The target was the iron-sulfur cluster assembly protein CyaY from Aquabacterium: MPIPATPAETGAVSPSVATLSDVQYHEAVQAALSRIERTVDRWLEDDVIDIDGARTGNMLTLSLPDRSQLIVNAQPPLQELWLAARRGGFHFKLDATGAWRDSRSGQEFFALLSECASEQSRVTLQF

The starting design was an 88-residue minibinder: SADRELTLEESADIAESVLKKLGSDSPDAKALISMLRMVDAEVQEGAKKGGNPNYIKSNDLRKILKYVFRSDGEKAERVIDEFIAKLN

In silico complex, binder last:
């Protein structure tokens, strides 16, 4: 059966196309935050390390056993994801493949997060 | 406006000044200020050992604060510009 004809646009005043782009950004942010949360929960369950994650909206604060922190937060007006760690602060944008990358260095978000967490915990960790 | 680098402390001070001058009780603005201060403290500890300092481009901070203060965005921008002018 061929693909059905595209349905007509709704008869109401159409929502802005910008809302679709905002939805994609927010979905990617939520996916990243959820992956981090699931990972630290699994490490606790597996007795790897006790990292506490606390979520407030689009900000996730990871508290490591030595009381240092990793802070991940979204910045919707910039369409960015931010990481703050002892190594420094880093800003990421989605690339065409759906990866979060620092536009200057090309560093991928989860790789850098893993490095920062490993440095601060002194345990090799991979998100 | 010309784009310049702001320290995390400067950025938090600007955000707090906007919050106070607008008489706002914005939870989002308070959360942003708290995050900036928390990150600044963590980065300052790292900087003592050769870590990179954080900064925020002033144009980026304007976008963030206009987003946070929505209906008062133009008033917020004037406060931001006044504060930045005093830094020179």
């Amino acid at each position: 059966m061929p693909i059905p004809a595209t349905p007509a646009e709704t008869g109401a005043v159409s929502p802005s196309v910008a809302t679709l782009s905002d939805v994609q950004y927010h979905e990617a942010v939520q996916a990243a935050l959820s992956r981090i949360e699931r990972t630290v929960d699994r490490w606790l369950e597996d007795d790897v390390i006790d990292i506490d994650g606390a979520r407030t909206g689009n900000m996730l604060t990871l508290s490591l056993p030595d009381r240092s922190q990793l802070i991940v937060n979204a910045q919707p007006p910039l369409q960015e994801l931010w990481l703050a760690a002892r190594r420094g602060g880093f800003h990421f944008k989605l690339d065409a493949t759906g990866a979060w990358r620092d536009s200057r260095s090309g560093q991928e978000f989860f790789a850098l997060l893993s490095e920062c967490a490993s440095e601060q915990s002194r345990v090799t960790l991979q998100f | 406006s010309a784009d310049r680098e702001l320290t995390l402390e400067e950025s938090a001070d600007i955000a707090e000044s906007v919050l106070k001058k607008l008489g706002s009780d914005s939870p989002d603005a308070k959360a942003l200020i708290s995050m900036l201060r928390m990150v600044d403290a963590e980065v300052q500890e790292g900087a003592k050992k050769g870590g990179n300092p954080n900064y925020i481009k002033s144009n980026d901070l304007r976008k963030i604060l206009k987003y946070v203060f929505r209906s008062d965005g133009e008033k917020a921008e004037r406060v931001i510009d006044e504060f930045i002018a005093k830094l020179n």

The site lay across the target's strands, including I71, W82 and A84, with the R86 loop on one side and helical P76, P77 and L78 on the other. The binder's second helix covered the strands and its third met the helical patch. Nothing was measured: all structures and effects on binding were computed.

The first step, N54M in a binder loop, raised predicted affinity. Asparagine had hydrogen-bonded to the backbone of target G89. Methionine gave up that bond but still lay against G89 and also reached target W82, so the added nonpolar contact probably outweighed the loss. This variant became the working design.

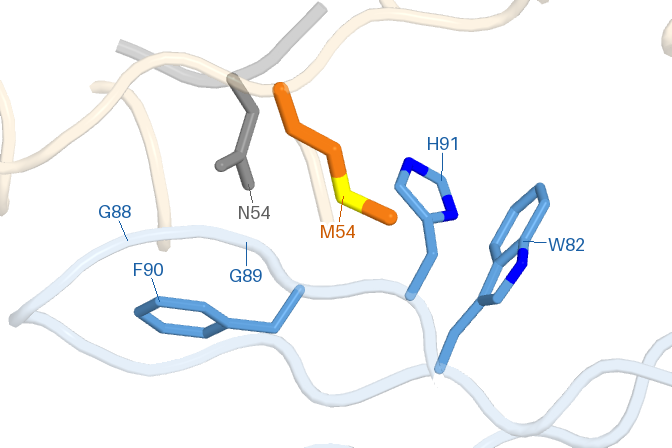
N54M with target W82, G89 and H91, showing the old side chain in gray, the new one in orange and target residues in blue. These views use one predicted model apiece and draw its polar contacts as dashes; some don't hold up in repeat predictions, and the text doesn't count them.

G46F, in the second helix, lowered predicted affinity and was dropped. Glycine had only grazed target R86, whereas phenylalanine pressed against A85 and R86. However, binder M35 left target N73, binder M54 left target W82, and binder N52 lost its backbone bond to target R87. The bulky ring may have displaced the binder.

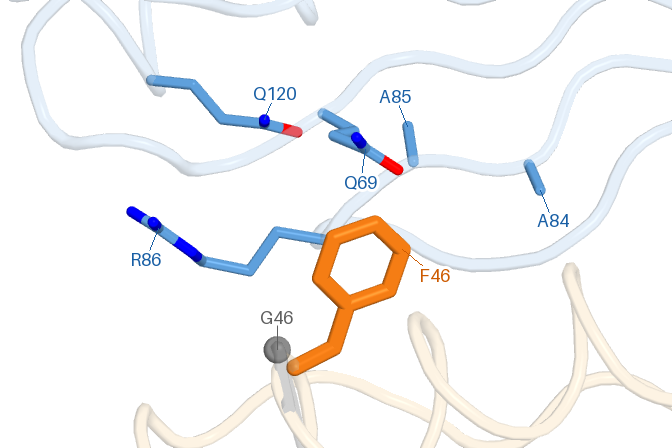
G46F near target A85 and R86, with the old binder overlaid on the new pose.

With V39Q, in the same helix, predicted affinity was higher, and the substitution was kept. Glutamine rested on target I71 and A84 just as valine had, while binder E42 gained contact with target A85. A subtle resettling of the helix may have helped.

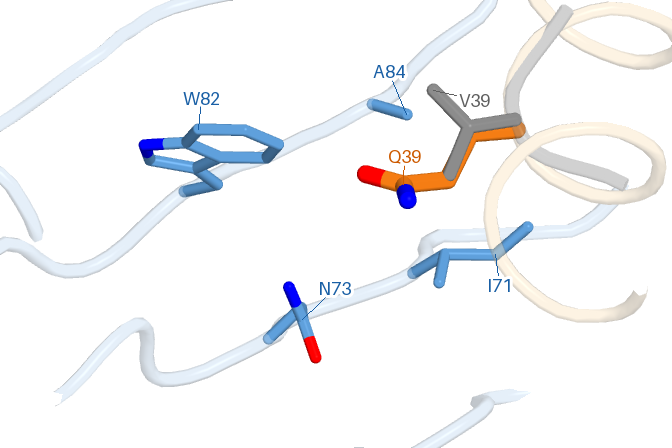
V39Q beside target I71 and A84.

I56K, in the binder's second strand, gave much lower predicted affinity and was rejected. Both side chains touched target W82, but the backbone hydrogen bond from binder Y55 to target H91 disappeared, as did the contact of binder M38 with target M59. A charged, flexible side chain was probably a poor replacement for compact, nonpolar isoleucine.

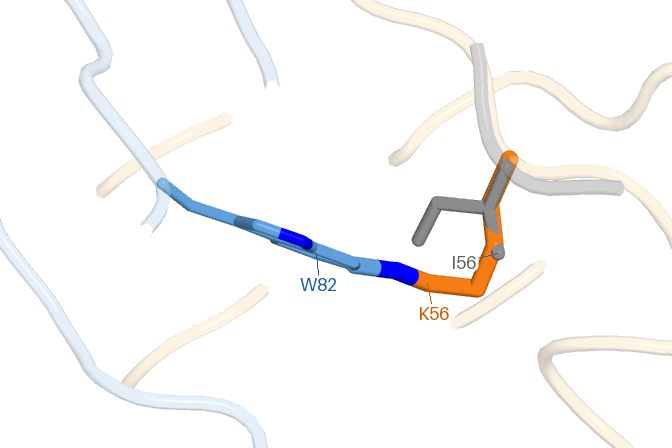
I56K beside target W82.

The loop substitution P53Q left predicted affinity about the same, and proline stayed. Either residue merely brushed target G89, leaving little interaction to gain or lose.

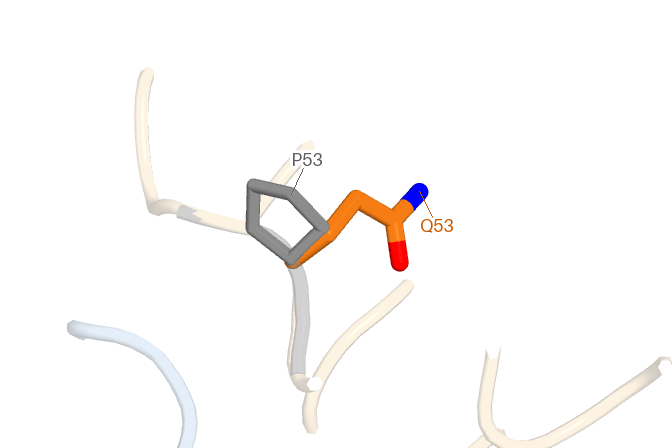
P53Q, with no target residue near enough to draw.

Predicted affinity fell sharply with D60I in the third helix, so aspartate was retained. Isoleucine preserved contact with target L78 and removed a negative charge near target E80, which might have seemed helpful. Yet binder Y55 lost its bond to target H91, and binder E45 left target R86 while binder K49 brought a like charge near that arginine. These indirect changes may explain what the local chemistry did not.

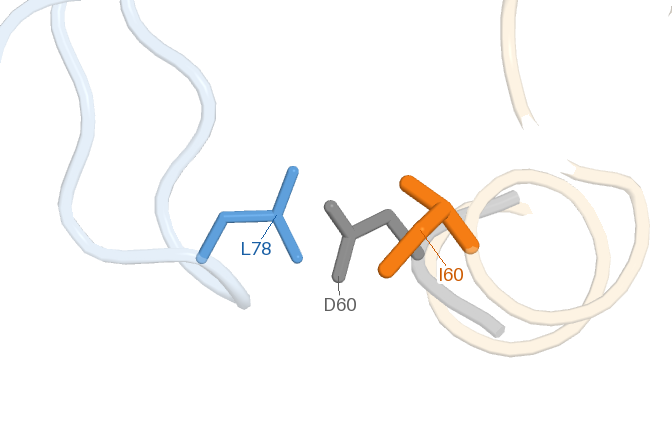
D60I beside target L78.

L32V/E45D/K63A also made predicted affinity much lower and was discarded. Each side chain became shorter: binder position 32 lost its faint touch on target Q75, position 45 left target R86, and position 63 scarcely reached target L78. Binder E42 also lost its salt bridge to target R86. No single substitution could be blamed.

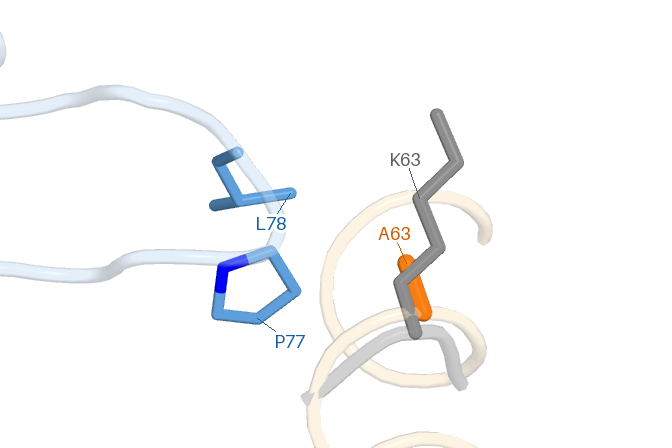
K63A near target P77 and L78.

For L32T/E42S/K63M, predicted affinity was far lower, and the working design stood. Binder E42 had lain along target S68, Q69, A85 and R86, bonding to the Q69 backbone and pairing with the R86 charge; serine hardly reached this surface. Binder T32 made no lasting contact, while M63 still met target L78. Emptying the space at position 42 was the likeliest cause, though it was not isolated.

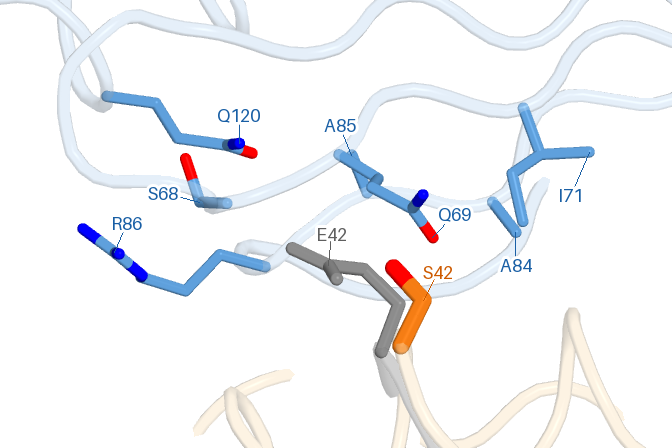
E42S among target S68, Q69, A85 and R86.

Q39A/E42V/V68Y gave higher predicted affinity, and all three were carried forward. Binder A39 largely withdrew from target I71 and A84, but V42 covered both, along with target Q69 and A85. In the third helix, binder V68 had lacked a steady partner, whereas tyrosine hydrogen-bonded to target Q75 and lay against Q75 and P77. Together, the new contacts apparently more than repaid the lost salt bridge.

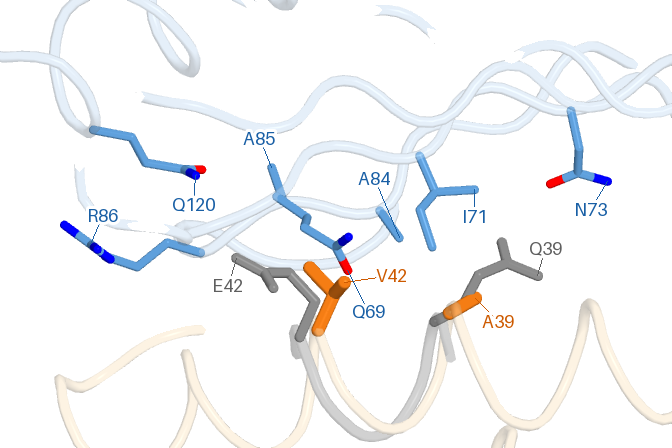
E42V and Q39A with target Q69, I71, A84 and A85.

The next step, E5D/M35L/I56F, lowered predicted affinity and was set aside. Binder position 5 stayed off the interface, and L35 met target M59 and N73 as methionine had. Binder F56 added target H91 to its W82 contact, but binder V43 left target A84 and binder Y68 left target P77. The larger ring may have disturbed the fit elsewhere.

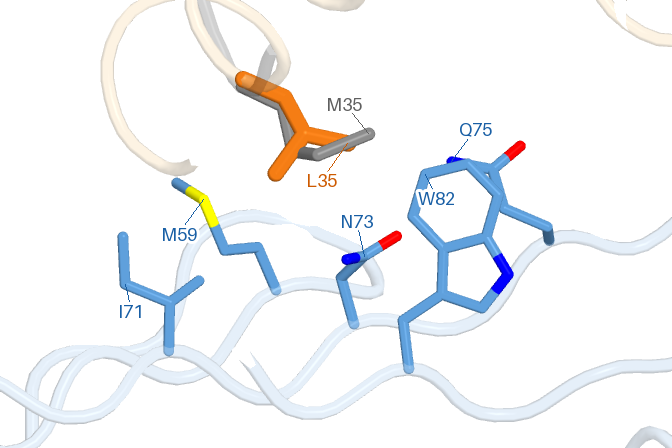
M35L near target M59 and N73.

Predicted affinity was essentially unchanged by M35L/Y67F/Y68F, which was not adopted. Binder L35 kept methionine's partners, suggesting that it had not driven the previous decline, and F67 still covered target P76 and P77. Without the hydroxyl, binder F68 lost the bond to target Q75 and most of its contact, perhaps offset by binder I64 reaching that glutamine.

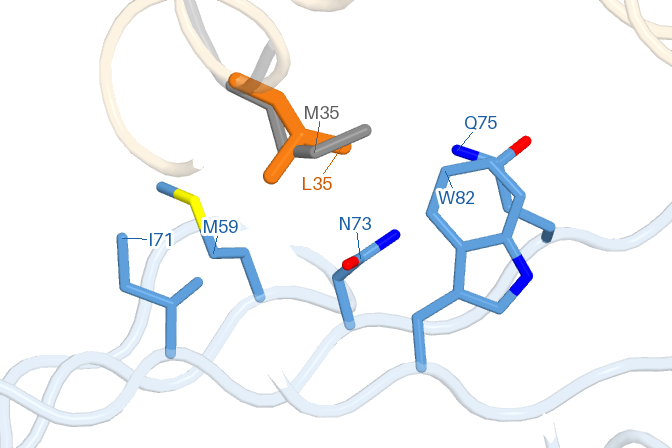
M35L with target M59, N73 and Q75.

P53Q, tried on the current working design, again made no clear difference to predicted affinity and was left out. Glutamine, like proline, only skimmed target G89.

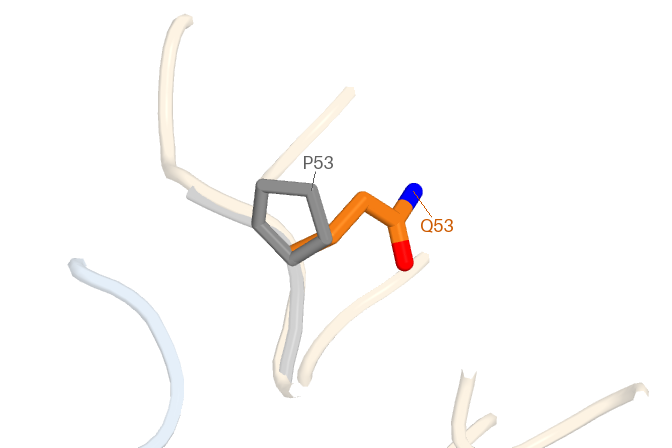
P53Q, with no target residue within drawing distance.

With V43E in the second helix, predicted affinity held about level, and valine remained. Glutamate kept the contact with target A84 and extended to G88 and G89. Binder N52 gained a backbone bond to target G89 while binder Y55 lost its bond to target H91, plausibly an even trade.

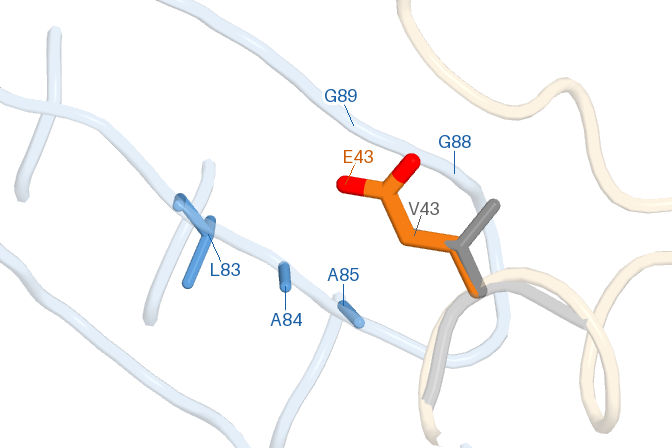
V43E beside target A84, G88 and G89.

L36S/K49V/Y68F led to lower predicted affinity and was dropped. Binder V49 still touched target R86, now without a like charge, but S36 lost leucine's light contact with target W82, and F68 had no steady hold on target Q75 or P77. Binder M35 also left target N73, and binder Y67 left target P76. Because Y68F had been tolerated in another combination, accumulated losses seemed a better explanation than the missing hydroxyl alone.

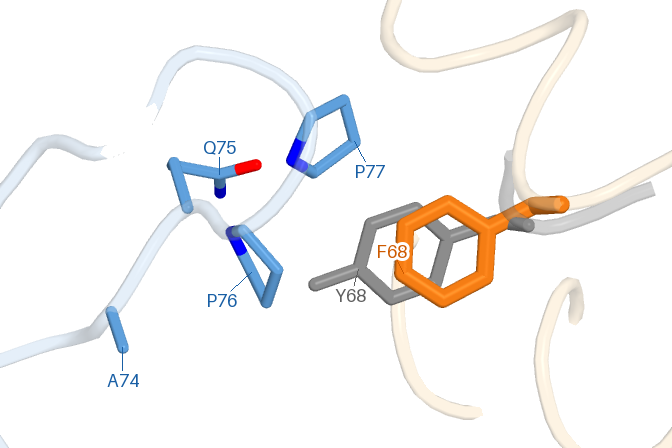
Y68F near target Q75, P76 and P77.

Predicted affinity was lower for L36F/I56K/K63R too, and none of these was kept. Binder F36 settled against target W82, R63 stayed on target L78, and K56 gained contact with target H91 and a salt bridge to target E80. As with I56K alone, however, the binder Y55 backbone bond disappeared. The new ion pair may not have covered the cost of placing lysine at this aromatic patch.

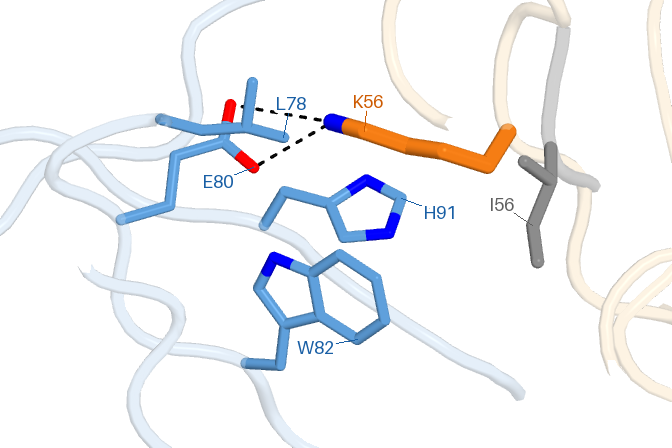
I56K among target E80, W82 and H91.

K63L brought no appreciable change in predicted affinity, so lysine stayed. Both residues leaned on target L78, suggesting that this contact depended on a stretch of hydrocarbon more than on charge.

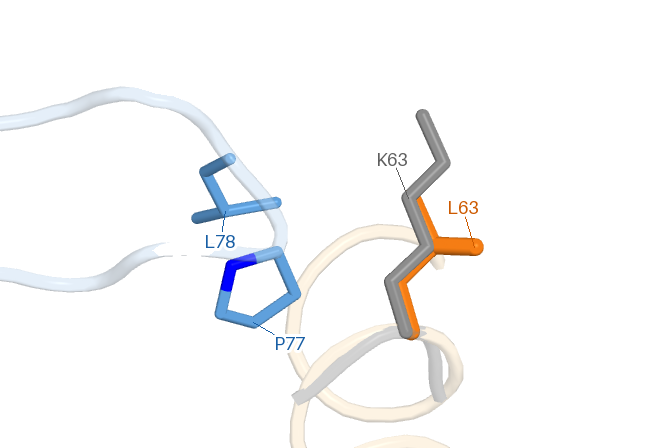
K63L beside target P77 and L78.

After K49E, in the second helix, predicted affinity was about the same, and the working design was retained. Lysine had rested against target R86 despite their like charges, and glutamate formed a salt bridge instead. Water may have screened both the repulsion and the attraction.

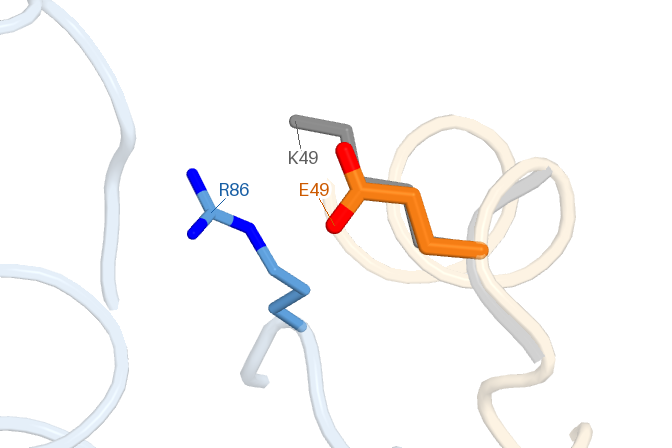
K49E beside target R86.

P53E/M54I/I64V lowered predicted affinity and was rejected. Binder position 53 remained marginal to target G89. Binder I54 and V64, both with less reach than their predecessors, lost target W82 while keeping their other partners, and binder Y55 lost its bond to target H91. Uncovering the tryptophan was a plausible cause, consistent with the effect of N54M.

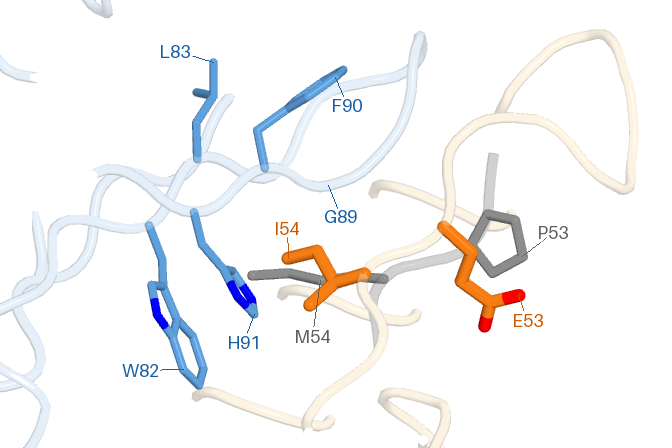
M54I and P53E near target W82, G89 and H91.

Y67I, in the third helix, left predicted affinity roughly where it was and was not adopted. Tyrosine had covered target P76 and P77, while isoleucine met only P77, so an aromatic ring appeared dispensable here.

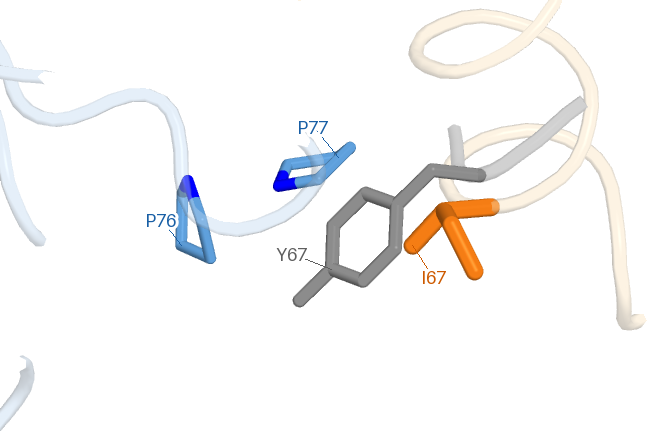
Y67I beside target P76 and P77.

The best design carried V39A/E42V/N54M/V68Y relative to the start, with much higher predicted affinity and a confidently modelled interface: SADRELTLEESADIAESVLKKLGSDSPDAKALISMLRMADAVVQEGAKKGGNPMYIKSNDLRKILKYYFRSDGEKAERVIDEFIAKLN

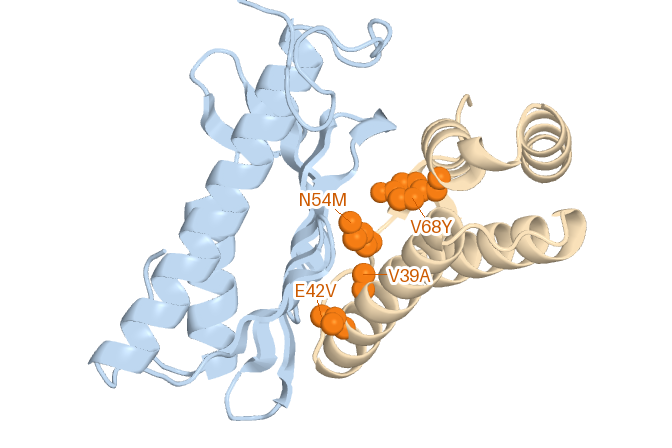
The final complex, with the target pale blue, the binder pale orange and side chains that differ from the start as orange spheres.

Overall, the predictions favored nonpolar cover for target W82, supplied by binder M54, I56 and I64. Over target I71 and A84 they favored valine at binder position 42, and at target Q75 and P77 a tyrosine at position 68, although those gains came only as a set with A39. Methionine or leucine served at binder position 35, lysine or leucine at 63, and an aromatic or branched nonpolar residue at 67. Binder positions 43, 49 and 53 tolerated polar replacements, and new salt bridges brought no evident advantage. The predictions disfavored a bulky ring at binder position 46, lysine at 56 and isoleucine in place of D60, along with combinations that put serine at 42 or drew side chains back from target W82, or from L78 and R86 together.